# Designing a nanobody against Halomonas TerB

A phenylalanine sits in a loop just after a run of three arginines in our target, the tellurite resistance protein TerB from Halomonas. The starting nanobody binds around it in the model. All structures and effects on binding here are computed predictions, not measurements.

Target sequence: MIDSIQRFFNDFMVTEAGGKAATAPTLELATAALLFEVARADYHLDDSEVALLRDQLRRRFALEETDLDELLRLAREEAESAVDHYQFVSLVKEHFDYAQRCELVRMMWSLSLADGEQHHLEEHRIRRLAELLHVSHSDFIRAKLQVQEGTAD

Starting nanobody: QVQLVETGGGLVQAGGSLRLSCAASGSISSINSYGWFRQAPGKEREFVATILSYNGNTYYADSVKGRFTISRDNGKNMVYLQMHSLKPEDTAIYYCAASPLSAKDYEIWYNYWGQGTQVTVSS

Here is the predicted structure of the unmutated complex.
Amino acid sequence: MIDSIQRFFNDFMVTEAGGKAATAPTLELATAALLFEVARADYHLDDSEVALLRDQLRRRFALEETDLDELLRLAREEAESAVDHYQFVSLVKEHFDYAQRCELVRMMWSLSLADGEQHHLEEHRIRRLAELLHVSHSDFIRAKLQVQEGTAD
Amino acid sequence: QVQLVETGGGLVQAGGSLRLSCAASGSISSINSYGWFRQAPGKEREFVATILSYNGNTYYADSVKGRFTISRDNGKNMVYLQMHSLKPEDTAIYYCAASPLSAKDYEIWYNYWGQGTQVTVSS
């Protein structure tokens, strides 16, 4: 699962001498997989949701378009195979500080609110993931308000 | 745990050159990007440059393109910022930063920061 993304990106990297290849964008994969979990309606993702997620990742990470394409393909496959979220949550908790976990919740809200409508199932998924990421309820709400203020303007 | 130590700051005349160094130590195998940020007095910290470990790609703020070069010495765990054609507005504290992500100008993605080195450009 995560090893698949490491193998793929290792084929593109010039490996550091005498060491393991540089860390593949496994945290970007975990981020994308958690965002797909928010966007799932009845366990399916439509192309418009994938395009919004792609735009979110492009804006936040320095990935070339071909790497971004492969990352999204792998993340979609992981999300659609009913993969255990614990692995991705664990990676994020291990490597993201609190502010970064709050930013991830903000990205989840950005994806959910992009069409200008609030969906109860998506809000419940964001709340559940925020709890698993140990993001406080007040910061969960603050993230929503921050996204709404940015889109209202 | 990653430690970053900047060196190479100092006083230089406008039009001059300076090279900043950043020594990285600790659990650096997890780092995928190194960046330079700067903060002038009374201003917010701003992005200068980043280099990615996995593909070697570099990115620059518009204000420094063509004048600054970020580079890495893989064997010595050193990151450099070569600065040419320095201007008084380049005066700032320069910070080395590191991220496990393919970070760019998003400061929030940088987990580790040095204490900074002062660069002063006189006219």
């Amino acid at each position: 699962m995560i090893d698949s993304i490491q193998r793929f990106f290792n084929d593109f990297m010039v490996t550091e001498a005498g060491g393991k290849a540089a860390t593949a964008p496994t945290l970007e994969l975990a981020t994308a997989a958690l965002l797909f979990e928010v966007a799932r309606a009845d366990y399916h993702l439509d192309d418009s949701e994938v395009a919004l997620l792609r735009d979110q990742l492009r804006r936040r990470f320095a990935l070339e378009e071909t790497d971004l394409d492969e990352l999204l393909r792998l993340a979609r496959e992981e999300a659609e195979s009913a993969v255990d979220h614990y692995q991705f949550v664990s990676l994020v908790k291990e490597h993201f500080d609190y502010a970064q976990r709050c930013e991830l919740v903000r990205m989840m809200w950005s994806l959910s609110l992009a069409d200008g409508e609030q969906h109860h199932l998506e809000e419940h998924r964001i709340r559940r993931l925020a709890e698993l990421l140990h993001v406080s309820h007040s910061d969960f709400i603050r993230a929503k308000l921050q996204v709404q203020e940015g889109t209202a303007d | 745990q990653v430690q970053l130590v900047e060196t190479g700051g100092g006083l230089v005349q406008a039009g001059g050159s300076l090279r900043l160094s950043c020594a990285a130590s600790g659990s650096i195998s997890s780092i995928n990007s190194y960046g330079w940020f700067r903060q002038a007095p009374g201003k917010e910290r701003e992005f200068v440059a980043t280099i990615l470990s996995y593909n070697g790609n570099t990115y620059y703020a518009d204000s420094v393109k063509g004048r600054f070069t970020i580079s890495r010495d893989n064997g010595k765990n050193m990151v450099y910022l070569q600065m040419h054609s320095l201007k008084p507005e380049d005066t700032a504290i320069y910070y080395c930063a590191a991220s496990p992500l393919s970070a760019k100008d998003y400061e929030i993605w940088y987990n580790y920061w040095g204490q900074g080195t002062q660069v002063t450009v006189s006219s």

Numbering is sequential along each chain, not by an antibody scheme. The nanobody's CDR3 loop lays Leu101 and Trp109 against target Phe61 and Phe96, while its Ser102 hydrogen-bonds to target Glu28 and the Ala62 backbone. CDR2 meets target Ala62, Glu64 and Asp67.

Every replacement is made in the nanobody. Each variant is built from and compared with the reference, the best design so far.

## 1. Asn57→His/Lys104→Tyr

Is this pair predicted to be enhancing, neutral or detrimental for affinity?

Result: Detrimental. His57 keeps the hydrogen bond to target Glu64, and Tyr104 adds target Phe61 to the old contact with Ala62. Nanobody Trp109 loses a hydrogen bond to the target's Arg60 backbone. These shifts do not clearly explain the decline or single out either replacement.

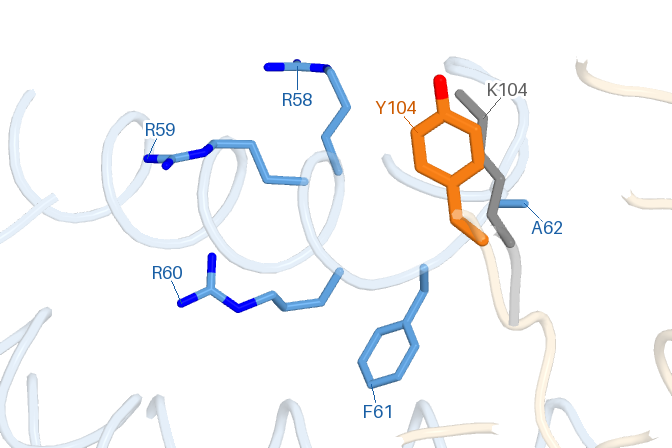
Lys104→Tyr near target Arg60, Phe61 and Ala62, with the old side chain gray, the new one orange and target residues blue. Dashes in these pictures mark polar contacts in a single prediction; the discussion ignores those that don't recur across predictions.

## 2. Tyr106→Gln

Does this replacement reduce predicted affinity?

Result: No, affinity seems to increase, and this variant becomes the reference. Tyr106 lay against target Arg60, which Gln106 only grazes. However, nanobody Lys104 now reaches the target's Arg58 backbone and Phe61, so removing the ring may let CDR3 settle better. The Trp109 bond lost in variant 1 disappears here too, so it seems dispensable.

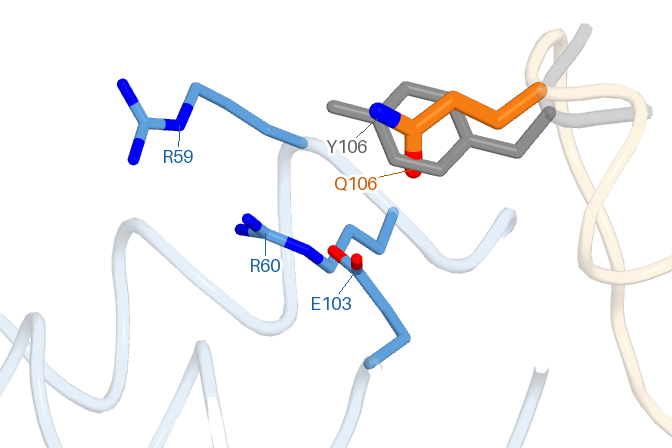
Tyr106→Gln beside target Arg59, Arg60 and Glu103.

## 3. Ser53→Thr/Asn111→Asp

What is this pair likely to do to binding?

Result: Likely diminish it greatly; no reliable binding arrangement emerges. Ser53 had no consistent target contact, while Asn111 hydrogen-bonded to target Gln100 and the His95 backbone. Aspartate cannot donate hydrogen bonds as asparagine does, which may matter, but threonine could also be responsible.

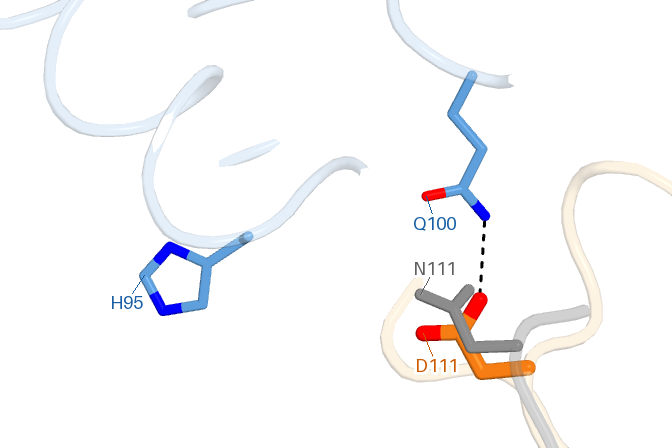
Asn111→Asp near target His95 and Gln100.

## 4. Asp105→Glu

How does this replacement change predicted affinity?

Result: Probably leaves it unchanged, so Asp105 stays. Both side chains merely brush target Arg59. Lengthening an acid at the rim evidently does not secure a salt bridge, even with arginine nearby.

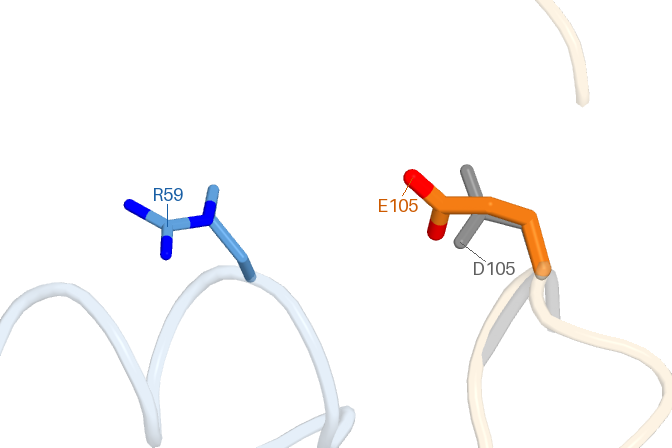
Asp105→Glu beside target Arg59.

## 5. Ser53→Thr/Leu101→Lys

Is predicted binding diminished in this variant?

Result: Yes, severely, and the nanobody cannot be placed with confidence. Leu101 nestled among target Leu27, Glu28, Phe61 and Phe96. Burying a charge in this mostly greasy pocket is plausibly costly, although Thr53, shared with variant 3, remains a suspect.

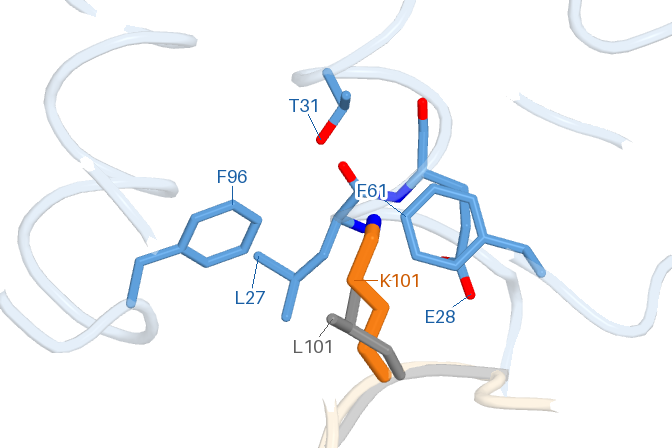
Leu101→Lys, with the variant laid onto the earlier design's pose, near target Leu27, Glu28, Phe61 and Phe96.

## 6. Leu101→Tyr

How should this variant rank against the reference in predicted binding?

Result: Far below it. Tyrosine still touches target Leu27 and Phe96 but loses Glu28 and Phe61, and nanobody Trp109 slips off target Met107. The rigid ring and its hydroxyl are probably too bulky to sit where leucine did.

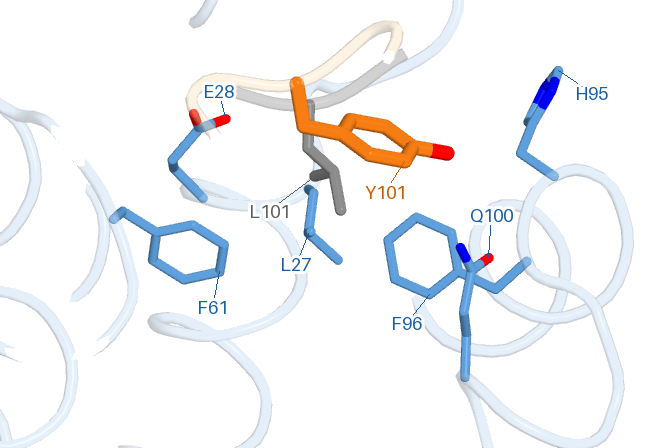
Leu101→Tyr among target Leu27, Glu28, Phe61 and Phe96.

## 7. Ser29→Asn/Leu101→Val/Ile108→Val

Is the predicted effect of these replacements enhancing, neutral or detrimental?

Result: Enhancing, and all three enter the reference. Val101 keeps all of leucine's pocket contacts, and Val108 preserves isoleucine's with target Ala99 and Gln100. Asn29 skims target Ala22 and Thr23. Nanobody Tyr54 gains target Leu63, while Trp109 trades target Met107 for Arg60. Smaller branched side chains may seat the loop more snugly, but no replacement can be credited alone.

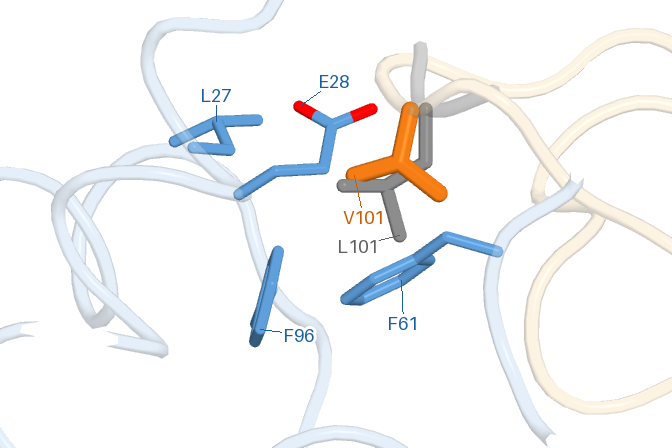
Leu101→Val among target Leu27, Glu28, Phe61 and Phe96.

## 8. Asn32→Val

Does this replacement reduce predicted affinity?

Result: Yes, affinity seems to decrease. In CDR1, Asn32 hydrogen-bonded to the backbone of target Thr23 and Ala24. Valine's side chain cannot do so and hardly reaches them. Nanobody Tyr54 also loses packing against target Leu63 and Asp67. This stretch of target backbone appears to want a polar partner.

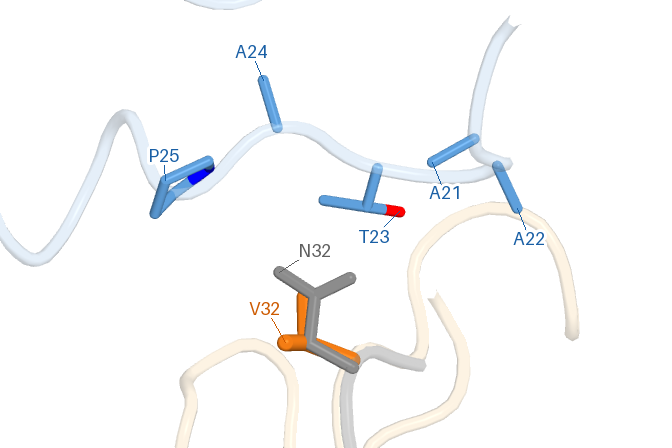
Asn32→Val beside target Thr23, Ala24 and Pro25.

## 9. Asn55→Tyr/Ser102→Trp

What is this pair likely to do to binding?

Result: Likely diminish it sharply. Trp102 keeps serine's backbone hydrogen bonds and reaches target Thr23 and Pro25, but loses the side-chain bond to target Glu28. Position 55 shifts from the fringe of target Glu64 and Asp67 toward Phe12, and nanobody Tyr54 lets go of target Leu63 and Asp67. The added bulk may displace CDR2, though either ring could be the cause.

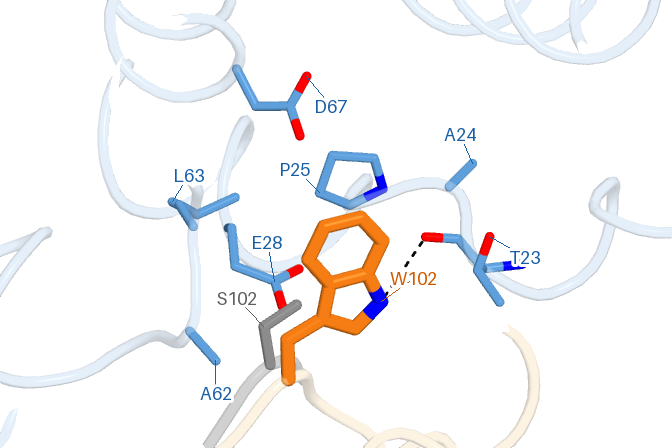
Ser102→Trp near target Thr23, Pro25, Glu28, Ala62 and Leu63.

## 10. Ser53→Gly

How does this replacement change predicted affinity?

Result: Probably leaves it much the same, so Ser53 stays. Serine had no lasting contact, and glycine only brushes target Ala22. Nanobody Asn111 regains its bond to the target's His95 backbone without evident benefit. The serine hydroxyl seems unnecessary, which does not tell us whether the larger threonine fits.

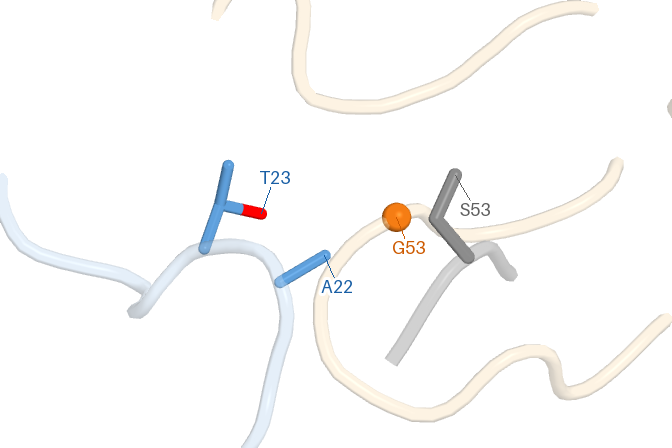
Ser53→Gly near target Ala22 and Thr23.

## 11. Leu52→Val/Lys104→Phe/Trp109→Leu

Is predicted binding diminished in this variant?

Result: Yes, greatly, with no dependable placement on the target. Leu52 rested on target Ala62, Lys104 bonded to the target's Arg58 backbone, and Trp109 spanned target Arg60, Phe61, Phe96, Gln100 and Glu103. Losing tryptophan's broad face is a plausible cause, but the other replacements may contribute.

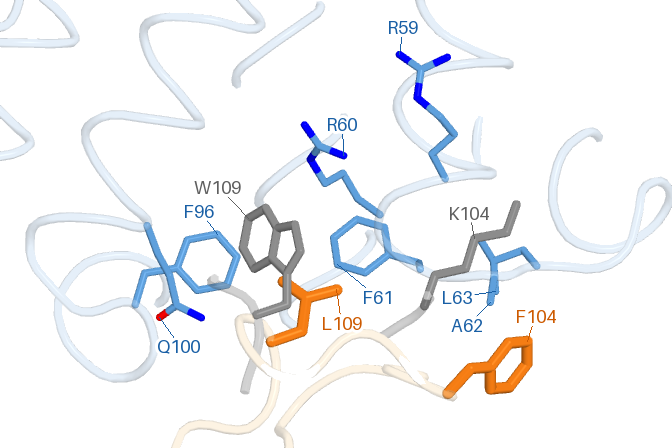
Trp109→Leu and Lys104→Phe near target Arg60, Phe61, Ala62 and Phe96.

## 12. Trp109→Glu

How should this variant rank against the reference in predicted binding?

Result: Far below it. The nanobody docks differently, with Glu109 forming a salt bridge to target Arg127 and touching target His137 and Ile141. These contacts come at the expense of the original ones. An acid probably suits neither the target's phenylalanines nor its nearby Glu103.

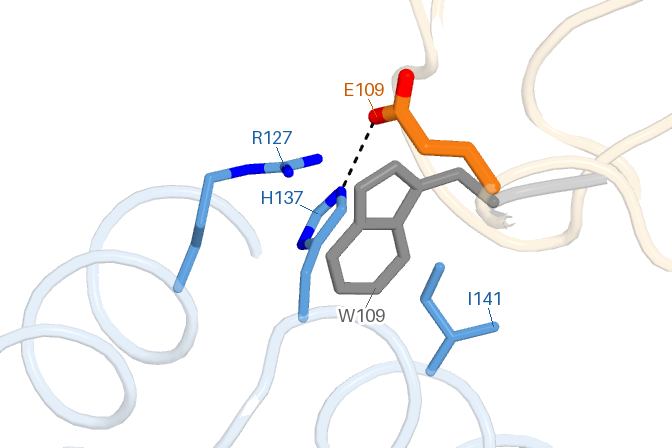
Trp109→Glu, with the old binder laid onto the new pose, near target Arg127, His137 and Ile141.

## 13. Trp109→Thr

Is this replacement predicted to be enhancing, neutral or detrimental?

Result: Strongly detrimental. Thr109 touches target Arg60 and makes a backbone hydrogen bond to target Gln100, but no longer covers target Phe61, Phe96 or Glu103. Since this side chain is uncharged, charge cannot be the whole story at position 109. The large aromatic surface itself seems to matter.

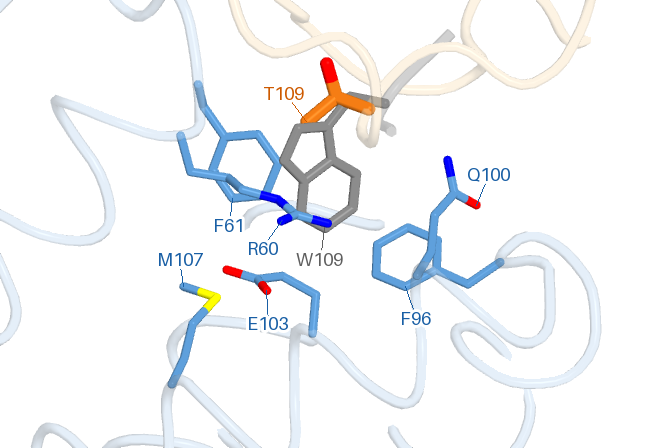
Trp109→Thr near target Arg60, Phe61, Phe96, Gln100 and Glu103.

## 14. Asn32→Asp/Leu52→Phe/Asn55→His

Do these replacements reduce predicted affinity?

Result: Yes, affinity seems to fall steeply, and no trustworthy complex forms. Asp32 lacks the donor group that asparagine offered the backbone of target Thr23 and Ala24. Phe52 might crowd target Ala62, while His55 replaces a residue with only glancing contacts. Their separate effects are unknown.

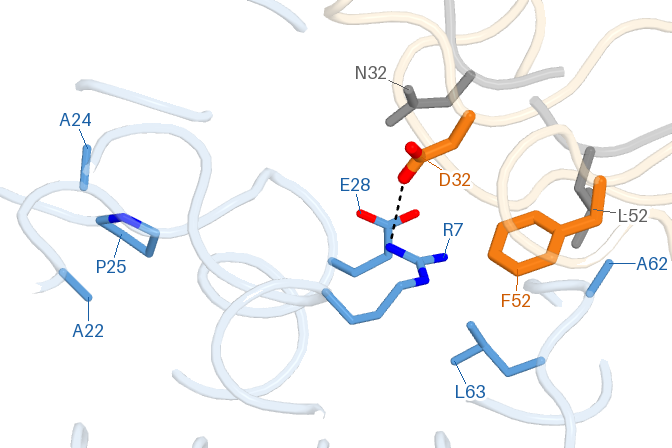
Asn32→Asp and Leu52→Phe near target Ala24, Pro25, Ala62 and Leu63.

## 15. Tyr54→Asn/Pro100→Ser/Ser102→Asn

What are these replacements likely to do to binding?

Result: Likely diminish it. Asn54 gives up tyrosine's hold on target Leu63 and Asp67, and Ser100 only skims target Leu27, where proline packed. Asn102 preserves the hydrogen bonds to target Glu28 and Ala62. Lost nonpolar surface at 54 and 100 is therefore a reasonable, though unproven, explanation.

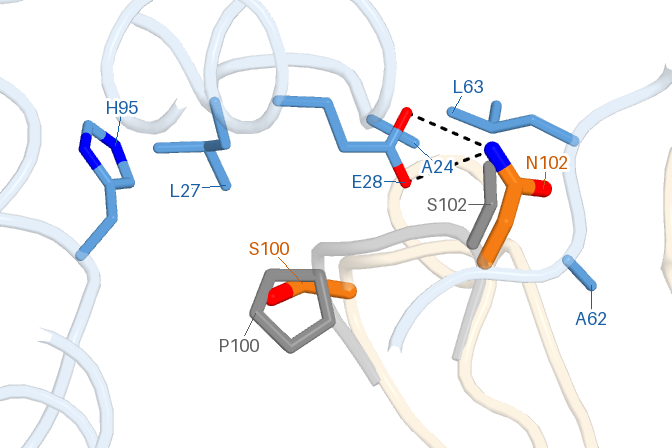
Ser102→Asn and Pro100→Ser near target Leu27, Glu28, Ala62 and Leu63.

## 16. Tyr54→Trp/Pro100→Val

How does this pair change predicted affinity?

Result: Probably raises it, and this variant becomes the reference. Trp54 gives up the hydrogen bond to target Asp67 but spreads over target Thr23, Pro25 and Leu63. Val100 keeps proline's contact with target Leu27. Broader nonpolar packing may outweigh the lost bond, although the pair shares the credit.

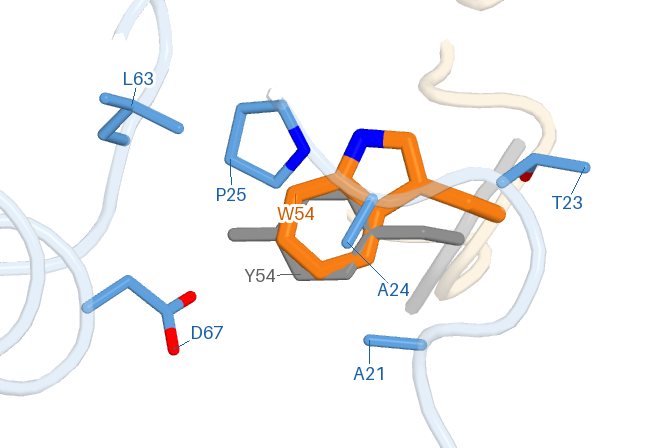
Tyr54→Trp near target Thr23, Pro25, Leu63 and Asp67.

## 17. Trp54→Tyr/Val101→Phe/Asn111→Asp

Is predicted binding diminished in this variant?

Result: Yes, drastically; its position on the target is uncertain. Tyr54 was tolerated in earlier references, so suspicion falls more on the others. Phe101 puts a ring in the pocket by target Phe61, as variant 6 did. Asp111 alters the partner of target Gln100, as variant 3 did.

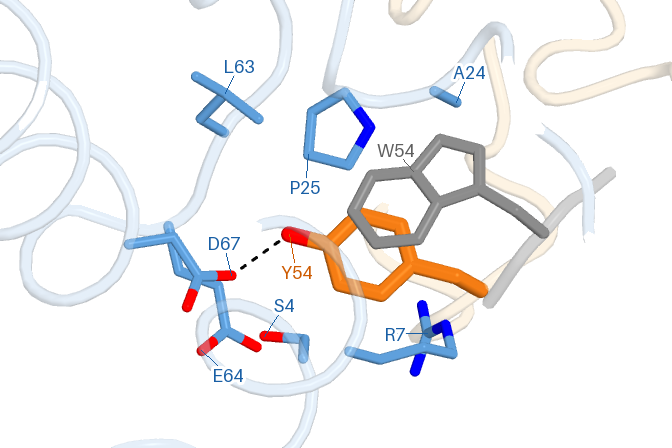
Trp54→Tyr near target Pro25, Leu63 and Asp67.

## What this target wants

The best design is variant 16, carrying Ser29→Asn/Tyr54→Trp/Pro100→Val/Leu101→Val/Tyr106→Gln/Ile108→Val. It is predicted to bind far better than the start, with a confidently modelled interface.

Final nanobody: QVQLVETGGGLVQAGGSLRLSCAASGSINSINSYGWFRQAPGKEREFVATILSWNGNTYYADSVKGRFTISRDNGKNMVYLQMHSLKPEDTAIYYCAASVVSAKDQEVWYNYWGQGTQVTVSS

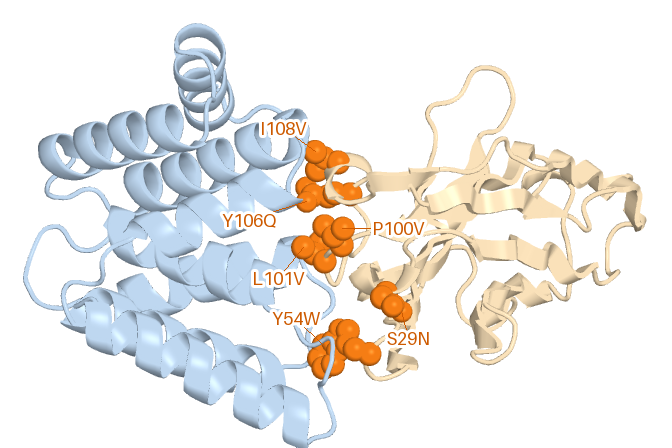
The final complex, with the target pale blue, the nanobody pale orange and side chains that differ from the start as orange spheres.

The predictions favor a CDR3 that covers target Phe61 and Phe96 with tryptophan at 109 and a modest aliphatic side chain at 101. Around that core, they favor nonpolar packing from nanobody position 54 onto target Pro25 and Leu63, from 100 onto Leu27 and from 108 onto Ala99, although these replacements were only tried in combinations. Glutamine is preferred to tyrosine at 106.

Polar contacts complete the modelled interface. Nanobody Asn32 and Lys104 bond to the target backbone, while nanobody Ser102, Asn57 and Asn111 meet target Glu28, Glu64 and Gln100, respectively.

The clearest things to avoid are a small or acidic residue at nanobody position 109, tyrosine at 101 and valine at 32. Lysine or phenylalanine at 101, tryptophan at 102, threonine at 53 and aspartate at 111 also warrant caution, though each appears only alongside other replacements.